Designing a nanobody against a glycerophosphoryl diester phosphodiesterase

The target was a glycerophosphoryl diester phosphodiesterase from Microbacteriaceae, possibly a single domain of the protein.

Target sequence: MRYFEPTPPRILAHRGLALEAPENTLAAFRAAFDIGVTHMETDAHVTKDGVAVLWHDPTLERWDGSKTRIASLTLGELHQRTRDGHQMVTVSEALEALPDAFFNIDVKDPAATDAVCDGVQWVEAEERVLLTSFSEATCRRLRARLPLAAHGASARRVAAAVWAILRGNERKLDLALGDCDVVQVPPRMARVDLVTRKRLAAYKRHVDEVHVWTINDPGEMMQLLDMGVDGIVTDRADRAMSLLSDFRG

Starting nanobody: QVQLQESGGGLVQAGGSLRLSCAASGNISLILLMGWYRQAPGKERELVASIDFFGNTNYADSVKGRFTISRDNAKNTVYLQMNSLKPEDTAVYYCAADLLDLDPDDIGDNDGFNYWGQGTQVTVSS

This is the structural model for those sequences.
């Protein structure tokens, strides 16, 4: 699967590298690419006229200060709302502007599912994306629409996988993760460590890669890499790339 | 065949406490999310508190600091400890859950609460 090139471990730039440019902009994605990060992590919503755009929140509050919902605007109207001279980008625009990059796209709203798939297909970028959602219904539709893409695990599947591991039930673990290419988890949820050497080995019997998010502390990055984590999602791709150079060397 | 059974409601004076319980029974593999909703007369049903499989909690702003949700995974039971009760807390409280069944071999695709209890009345007198 082309999405898993180059060889792990890999860095996923959380909304790009937003040290100088706003998150989820072409400039932020290009900044990450320019320091050697080939994988970008982002989120998607859909405009009123059915275009998938890259942004985390359903509203523009963190973009331009308004409480306006993305879904209430056409793409044309949305493009009139800039942030520090940047336009919000579409799925297709990002994939086209960075043809050598890979994108991990979290579909936040079920209504955006088809728009994301359409945007990926329009630029023939199915093999350059990982598609995921907290919603299992959304994940199933993504897999059905774009079977050549990489696919993540819904929240339901992660919970089922952890339960199966705690019970020692390999059959149920396979049922939970067998349709997924990647498990993407925080290192802990409340009082449960989701990533230990034992649990990592268990996930990897059923998926290609395990990614951990969102890790910005270099000490924590090193611990996770030593453990054998395949990918780190970070706001600080600059720190991670420096650390990864030392780890591989 | 899956049932949610609430208990612990009743009449209490303002400033008092109640503890609600909700036990899930039937053919259950995993409880992904459990929570409490409430509905006062003439109002929409609103989320009060929820707790997921990993123990992460979420609370309505109106109850933060006064209510505590917890769960016992061994008993498939969720609890709502309600302290410093106010007359505004008067409502029917409904238990809700997002559950996985044991068989078939299907993770399911429902997002959110797919099972509901019958409700229990909480009345807070002044």
């Amino acid at each position: 699967m082309r999405y898993f090139e180059p060889t792990p471990p890999r860095i996923l730039a959380h909304r790009g590298l937003a040290l100088e440019a706003p998150e989820n902009t072409l400039a932020a994605f290009r900044a990450a690419f320019d320091i050697g990060v080939t994988h970008m992590e982002t989120d998607a919503h859909v405009t009123k006229d059915g275009v998938a755009v890259l942004w985390h929140d359903p509203t523009l509050e963190r973009w331009d200060g308004s409480k306006t919902r993305i879904a209430s605007l056409t793409l044309g109207e949305l493009h009139q709302r800039t942030r520090d001279g940047h336009q919000m980008v579409t799925v297709s625009e990002a994939l086209e502007a960075l043809p050598d990059a890979f994108f991990n796209i979290d579909v936040k709203d079920p209504a955006a599912t088809d728009a994301v798939c359409d945007g990926v297909q329009w630029v023939e970028a199915e093999e350059r994306v990982l598609l995921t959602s907290f919603s299992e219904a959304t994940c199933r539709r993504l897999r059905a629409r774009l079977p050549l893409a990489a696919h993540g695990a819904s929240a339901r599947r992660v919970a089922a996988a952890v339960w199966a591991i705690l019970r020692g039930n390999e059959r149920k673990l396979d049922l939970a993760l067998g349709d997924c290419d990647v498990v993407q988890v925080p290192p802990r949820m409340a009082r449960v460590d989701l990533v230990t050497r034992k649990r990592l080995a268990a996930y990897k019997r059923h998926v290609d890669e395990v990614h951990v998010w969102t890790i910005n502390d270099p000490g924590e990055m090193m611990q996770l890499l030593d453990m054998g984590v395949d990918g780190i999602v970070t706001d600080r791709a600059d720190r991670a790339m420096s650390l990864l150079s030392d780890f591989r060397g | 065949q899956v049932q949610l059974q609430e208990s612990g409601g009743g009449l209490v004076q303002a400033g008092g406490s109640l503890r609600l319980s909700c036990a899930a029974s039937g053919n259950i593999s995993l409880i992904l999310l459990m929570g409490w909703y409430r509905q006062a007369p003439g109002k929409e049903r609103e989320l009060v508190a929820s707790i997921d499989f990993f123990g992460n909690t979420n609370y309505a702003d109106s109850v933060k600091g006064r209510f505590t949700i917890s769960r016992d995974n061994a008993k498939n039971t969720v609890y709502l400890q309600m302290n410093s009760l106010k007359p505004e807390d008067t409502a029917v409280y409904y238990c809700a859950a997002d559950l996985l069944d044991l068989d078939p071999d299907d993770i399911g695709d429902n997002d959110g609460f797919n099972y509901w209890g019958q409700g229990t009345q909480v009345t807070v007198s002044s």

The largely helical target site combined a hydrophobic surface (V158, A159, A160, V162, W163, M189) with charged residues (E136, R140, R156, R171, K172). Numbering is sequential along each chain, without an antibody scheme; residues numbered above 126 are the target's.

All structures and binding outcomes here were predictions, with no affinity measurements behind them. Each variant was compared with the parent, the best design up to that point.

1. F53→L/N56→I changed CDR2, where F53 lay against target A159 and V162 and N56 made no lasting contact. Computed binding went down, and the parent stayed. The variant could not be placed reliably. Leucine may have covered the helix less well, but the mutations were not separated.

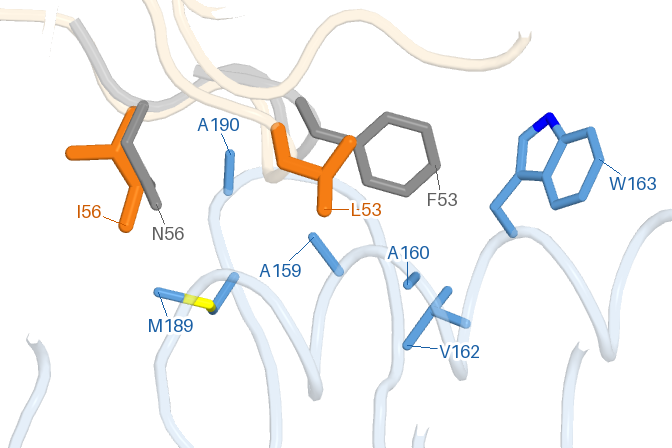
F53→L/N56→I overlaid on the parent's pose near target A159, V162 and W163, with old side chains gray, new ones orange and target residues blue. Each close-up shows one of several predicted models, with close polar atoms joined by dashes; a bond that most other predictions lack is treated as absent in the text.

2. L100→F enlarged a CDR3 residue touching target R156 and A160. The predicted effect was negative, and leucine remained. No dependable pose emerged; perhaps the rigid ring did not fit.

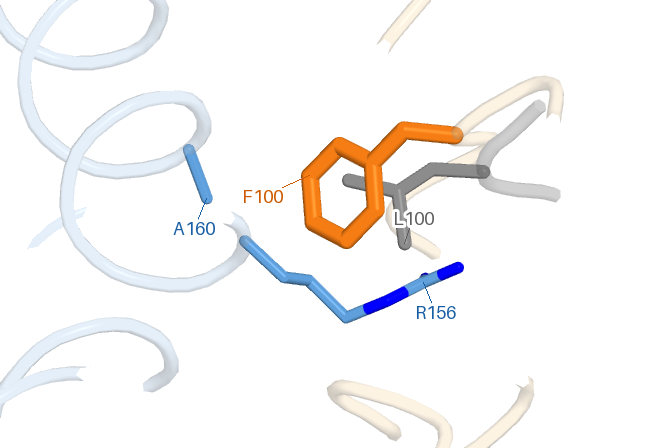
L100→F beside target R156 and A160.

3. F54→D/L100→F repeated that mutation and put a charge in CDR2, where F54 met target V158 and M189. The pair was predicted to be damaging and was dropped. The pose was uncertain. Aspartate would suit these nonpolar neighbors poorly, but L100→F alone could explain the decline.

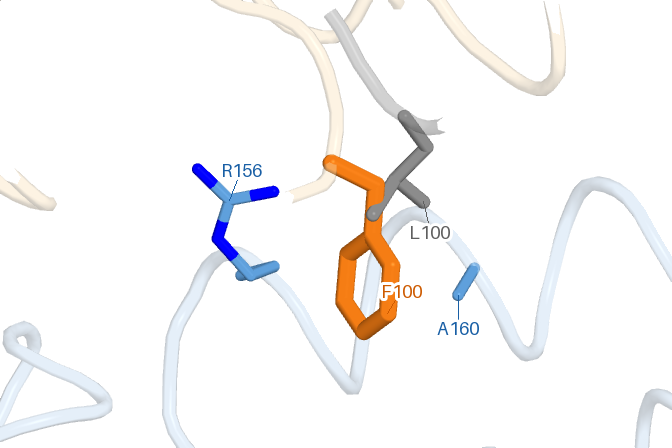
L100→F overlaid on the parent's pose near target R156 and A160.

4. F54→S/I107→L removed the same ring and reshaped CDR3's I107, which contacted target R156, L175 and A176. This was expected to reduce affinity, so the parent stood. With no trustworthy pose, lost hydrophobic contact at either position was only a possible explanation.

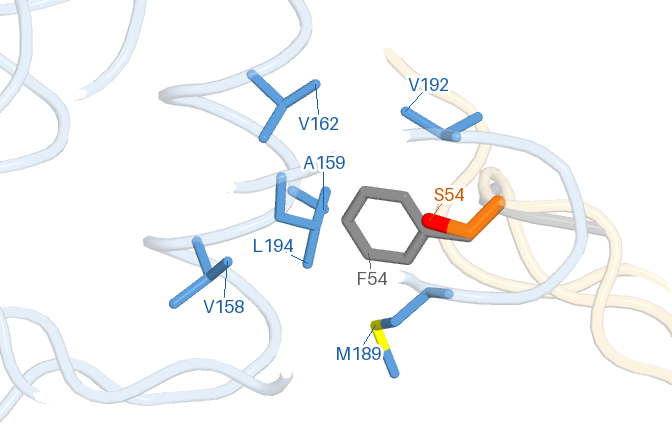
F54→S overlaid on the parent's pose near target V158, M189 and V192.

5. L32→F/L102→F introduced rings in CDR1, where L32 touched target R156, and CDR3, where L102's backbone hydrogen-bonded to K172. Computed binding went up, and this variant became the parent. F32 reached F134, A155, R156 and A159, while F102 kept the hydrogen bond and rested against A160, W163 and K172. Broader nonpolar coverage probably helped, though either ring could have been responsible.

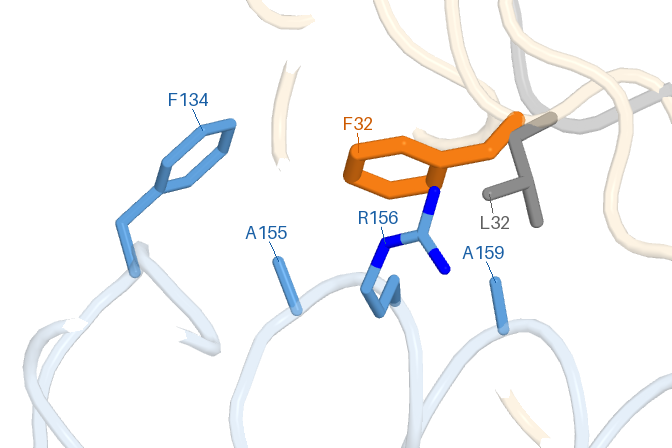
L32→F among target F134, A155, R156 and A159.

6. P104→S/D109→Y altered CDR3, where P104 had no persistent contact and D109 lay against target R140. The predicted effect was positive, and both mutations were carried forward. S104 grazed L175, and Y109 leaned on E136. These modest contacts explained little; replacing proline may have relaxed the loop.

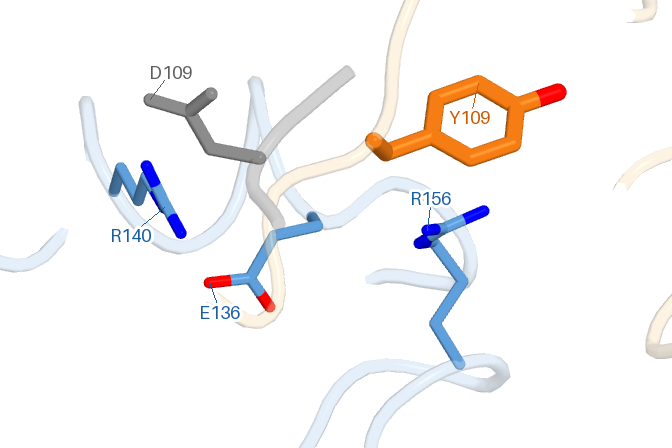
D109→Y near target E136, R140 and R156.

7. L99→V/Y109→D shortened a CDR3 residue that brushed target R156 and removed the tyrosine beside E136. Computed binding was essentially unchanged, and the parent was retained. V99 still skimmed R156, while D109 formed a salt bridge with R140. That exposed ion pair apparently offered no net advantage.

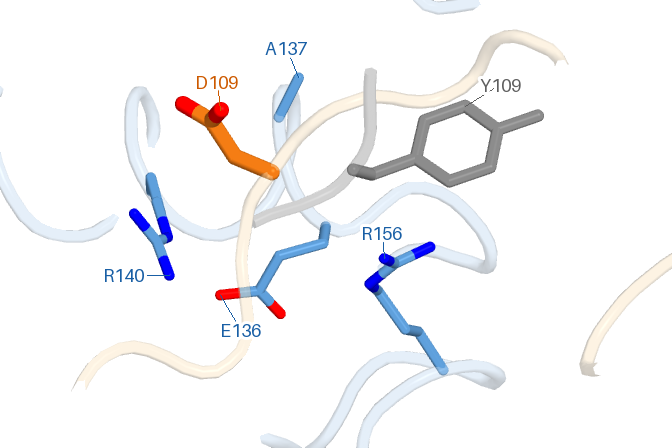
Y109→D near target E136, A137 and R140.

8. D98→Q/I107→W neutralized the CDR3 aspartate paired with target R156 and enlarged I107, then touching R157 and L175. The variant was expected to reduce affinity sharply and was discarded. Q98 only grazed R156, and binder D106 lost its salt bridge to R140. W107 contacted R156, R157, A160 and A176, but its bulk may have displaced the loop, compounding the lost charge pairing.

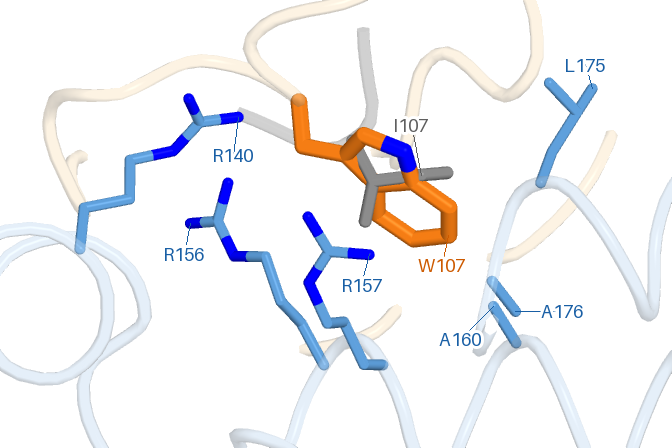
I107→W among target R156, R157, L175 and A176.

9. Y109→D alone replaced the ring lying against target E136. It was predicted to be tolerated, without gain, so tyrosine stayed. D109 touched E136, A137 and R140. Because this variant kept S104 and matched the parent, the improvement in variant 6 probably came from P104→S.

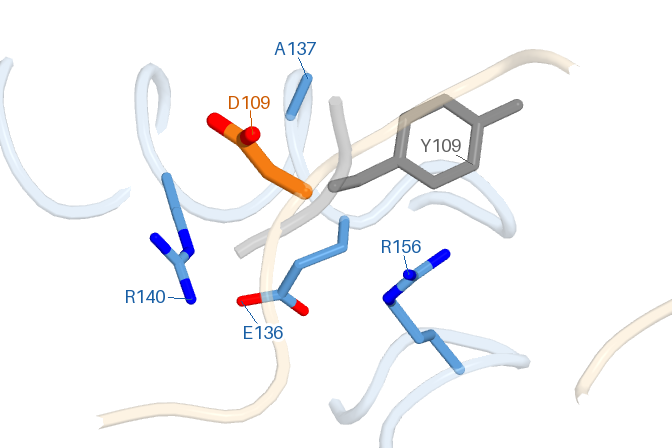
Y109→D beside target E136, A137 and R140.

10. F32→L restored leucine where the ring contacted target F134, A155, R156 and A159. Computed binding went down steeply, and F32 was kept. Leucine reached only R156, and the binder's F53–V162 contact and D106–R140 salt bridge disappeared, although D105 paired with K172. This single mutation suggested that the ring helped seat the wider interface.

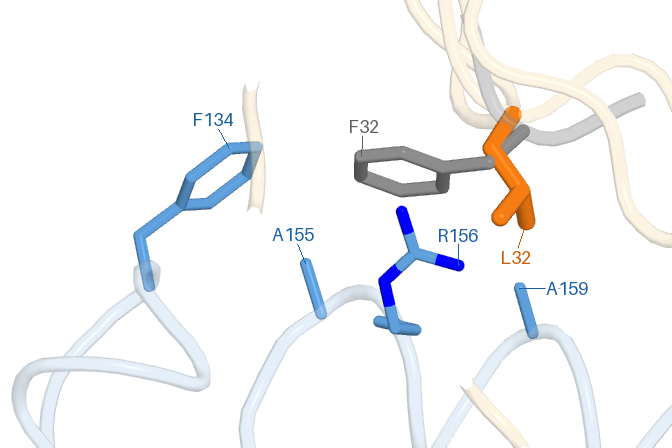
F32→L among target F134, A155, R156 and A159.

11. D98→Y/D105→F replaced CDR3 acids with aromatics; D98 paired with target R156, while D105 hardly reached L175. The predicted effect was strongly negative, leaving the parent in place. No reliable pose was found. Removing negative charge beside a basic surface was a plausible cause.

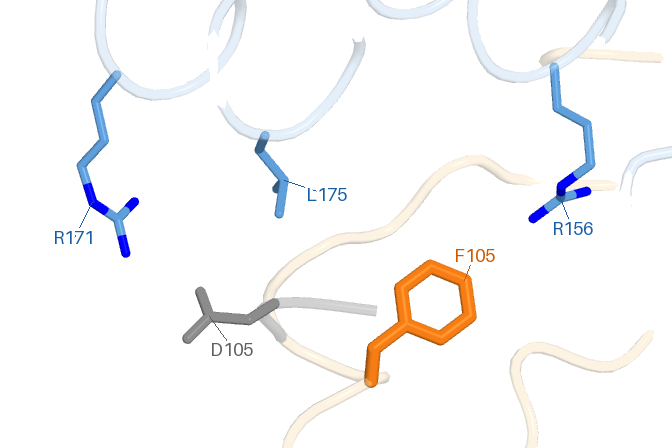
D105→F overlaid on the parent's pose near target R156, R171 and L175.

12. F54→W/D98→W put tryptophans where F54 met target V158, A159 and M189 and where D98 paired with R156. This was predicted to be very damaging, and neither was adopted. The binding geometry was unresolved. Crowding was possible, and, as in variants 8 and 11, the charge at position 98 was gone.

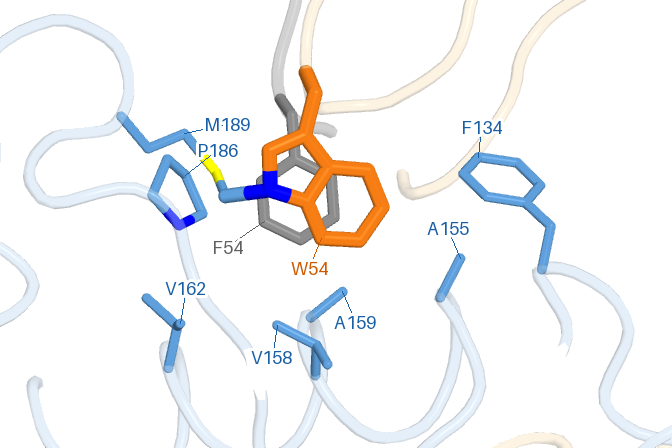
F54→W near target V158, A159 and M189.

13. F54→M/L99→W exchanged that same phenylalanine for a flexible chain and enlarged L99, at the fringe of target R156. Computed binding went down markedly, and the parent remained. Without a credible pose, poorer fit at 54 could not be distinguished from crowding at 99.

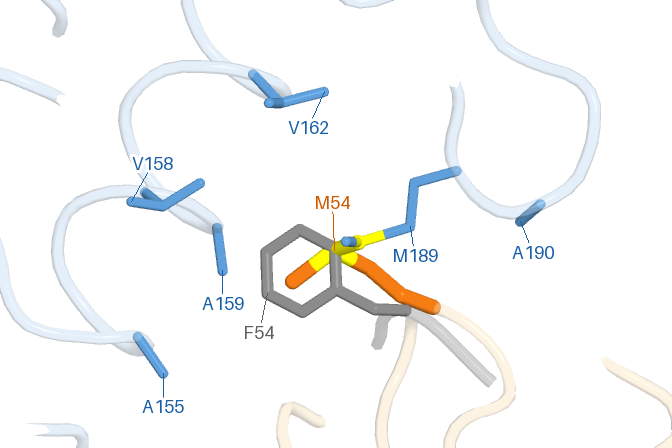
F54→M near target V158, A159 and M189.

14. F53→M removed the CDR2 ring spanning target A159, V162 and M189. The mutation was expected to reduce affinity greatly and was set aside. M53 retained only A159, and neighboring F54 lost V158 and A159. A rigid ring seemed to support both residues' packing in a way that hydrophobicity alone did not.

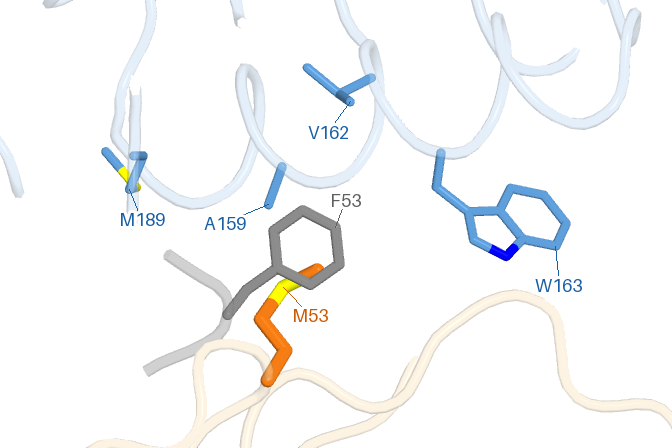
F53→M near target A159, V162 and M189.

15. L30→I moved the branch point of a CDR1 side chain touching target A159, A160 and W163. This was predicted to be highly advantageous, giving a new parent. I30 kept A159 and W163, while binder S29 reached W163, F32 reached A160, and F54 gained a backbone-to-backbone hydrogen bond with R191. Branching nearer the backbone may have settled the loops into a better fit.

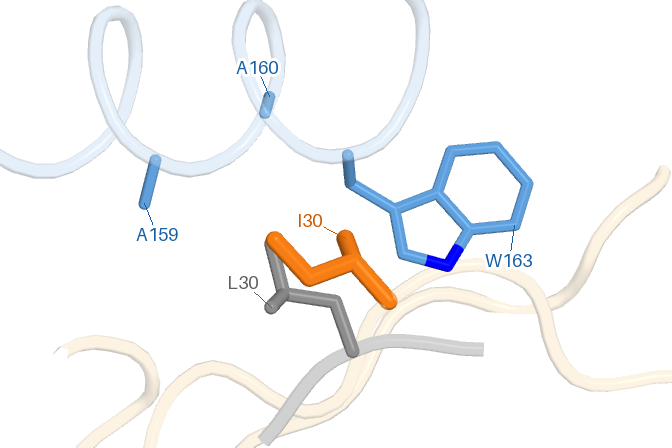
L30→I beside target A159, A160 and W163.

16. I51→M/D106→Y changed a CDR2 residue grazing target R191 and the CDR3 aspartate paired with R140. The predicted effect was negative, and the parent was kept. Neither new residue held a contact, and the F54–R191 and G108–R156 backbone hydrogen bonds vanished. Losing the salt bridge probably contributed, though M51 may also have disturbed CDR2.

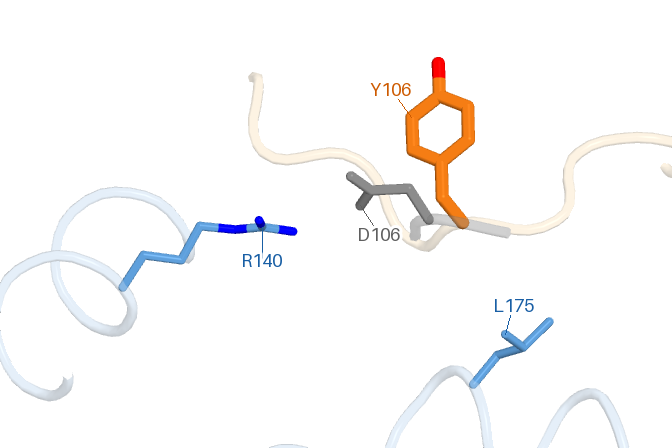
D106→Y near target R140 and L175.

The best design was variant 15, carrying L30→I/L32→F/L102→F/P104→S/D109→Y. Its modelled interface was confident, and its computed binding was far stronger than that of the starting nanobody.

Final nanobody: QVQLQESGGGLVQAGGSLRLSCAASGNISIIFLMGWYRQAPGKERELVASIDFFGNTNYADSVKGRFTISRDNAKNTVYLQMNSLKPEDTAVYYCAADLLDFDSDDIGYNDGFNYWGQGTQVTVSS

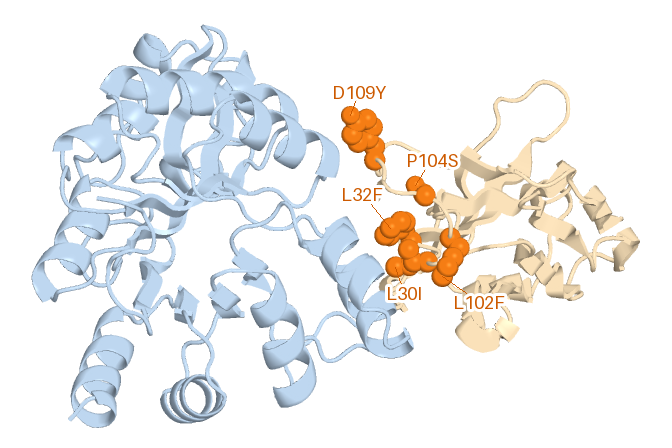
The final complex, with the target pale blue, the binder pale orange and side chains differing from the start as orange spheres.

The predictions favored closely fitted hydrophobic side chains over the target helix from R156 to W163. Single mutations supported isoleucine at binder position 30, phenylalanine at 32 and 53, and leucine over phenylalanine at 100. F54 beside V158 and M189, F102 against W163 and I107 near L175 also belonged to the favored interface, though none was tested alone.

Around that core, the predictions favored aspartates facing the target's arginines: D98 with R156, D106 with R140 and, less certainly, D105 with R171. Serine appeared preferable to proline at 104, while 109 accepted tyrosine or aspartate. The changes to avoid were replacing the rings at 32, 53 or 54, adding bulk at 100 and, on the evidence of paired mutations, enlarging 99 or 107 or trading those aspartates for uncharged side chains.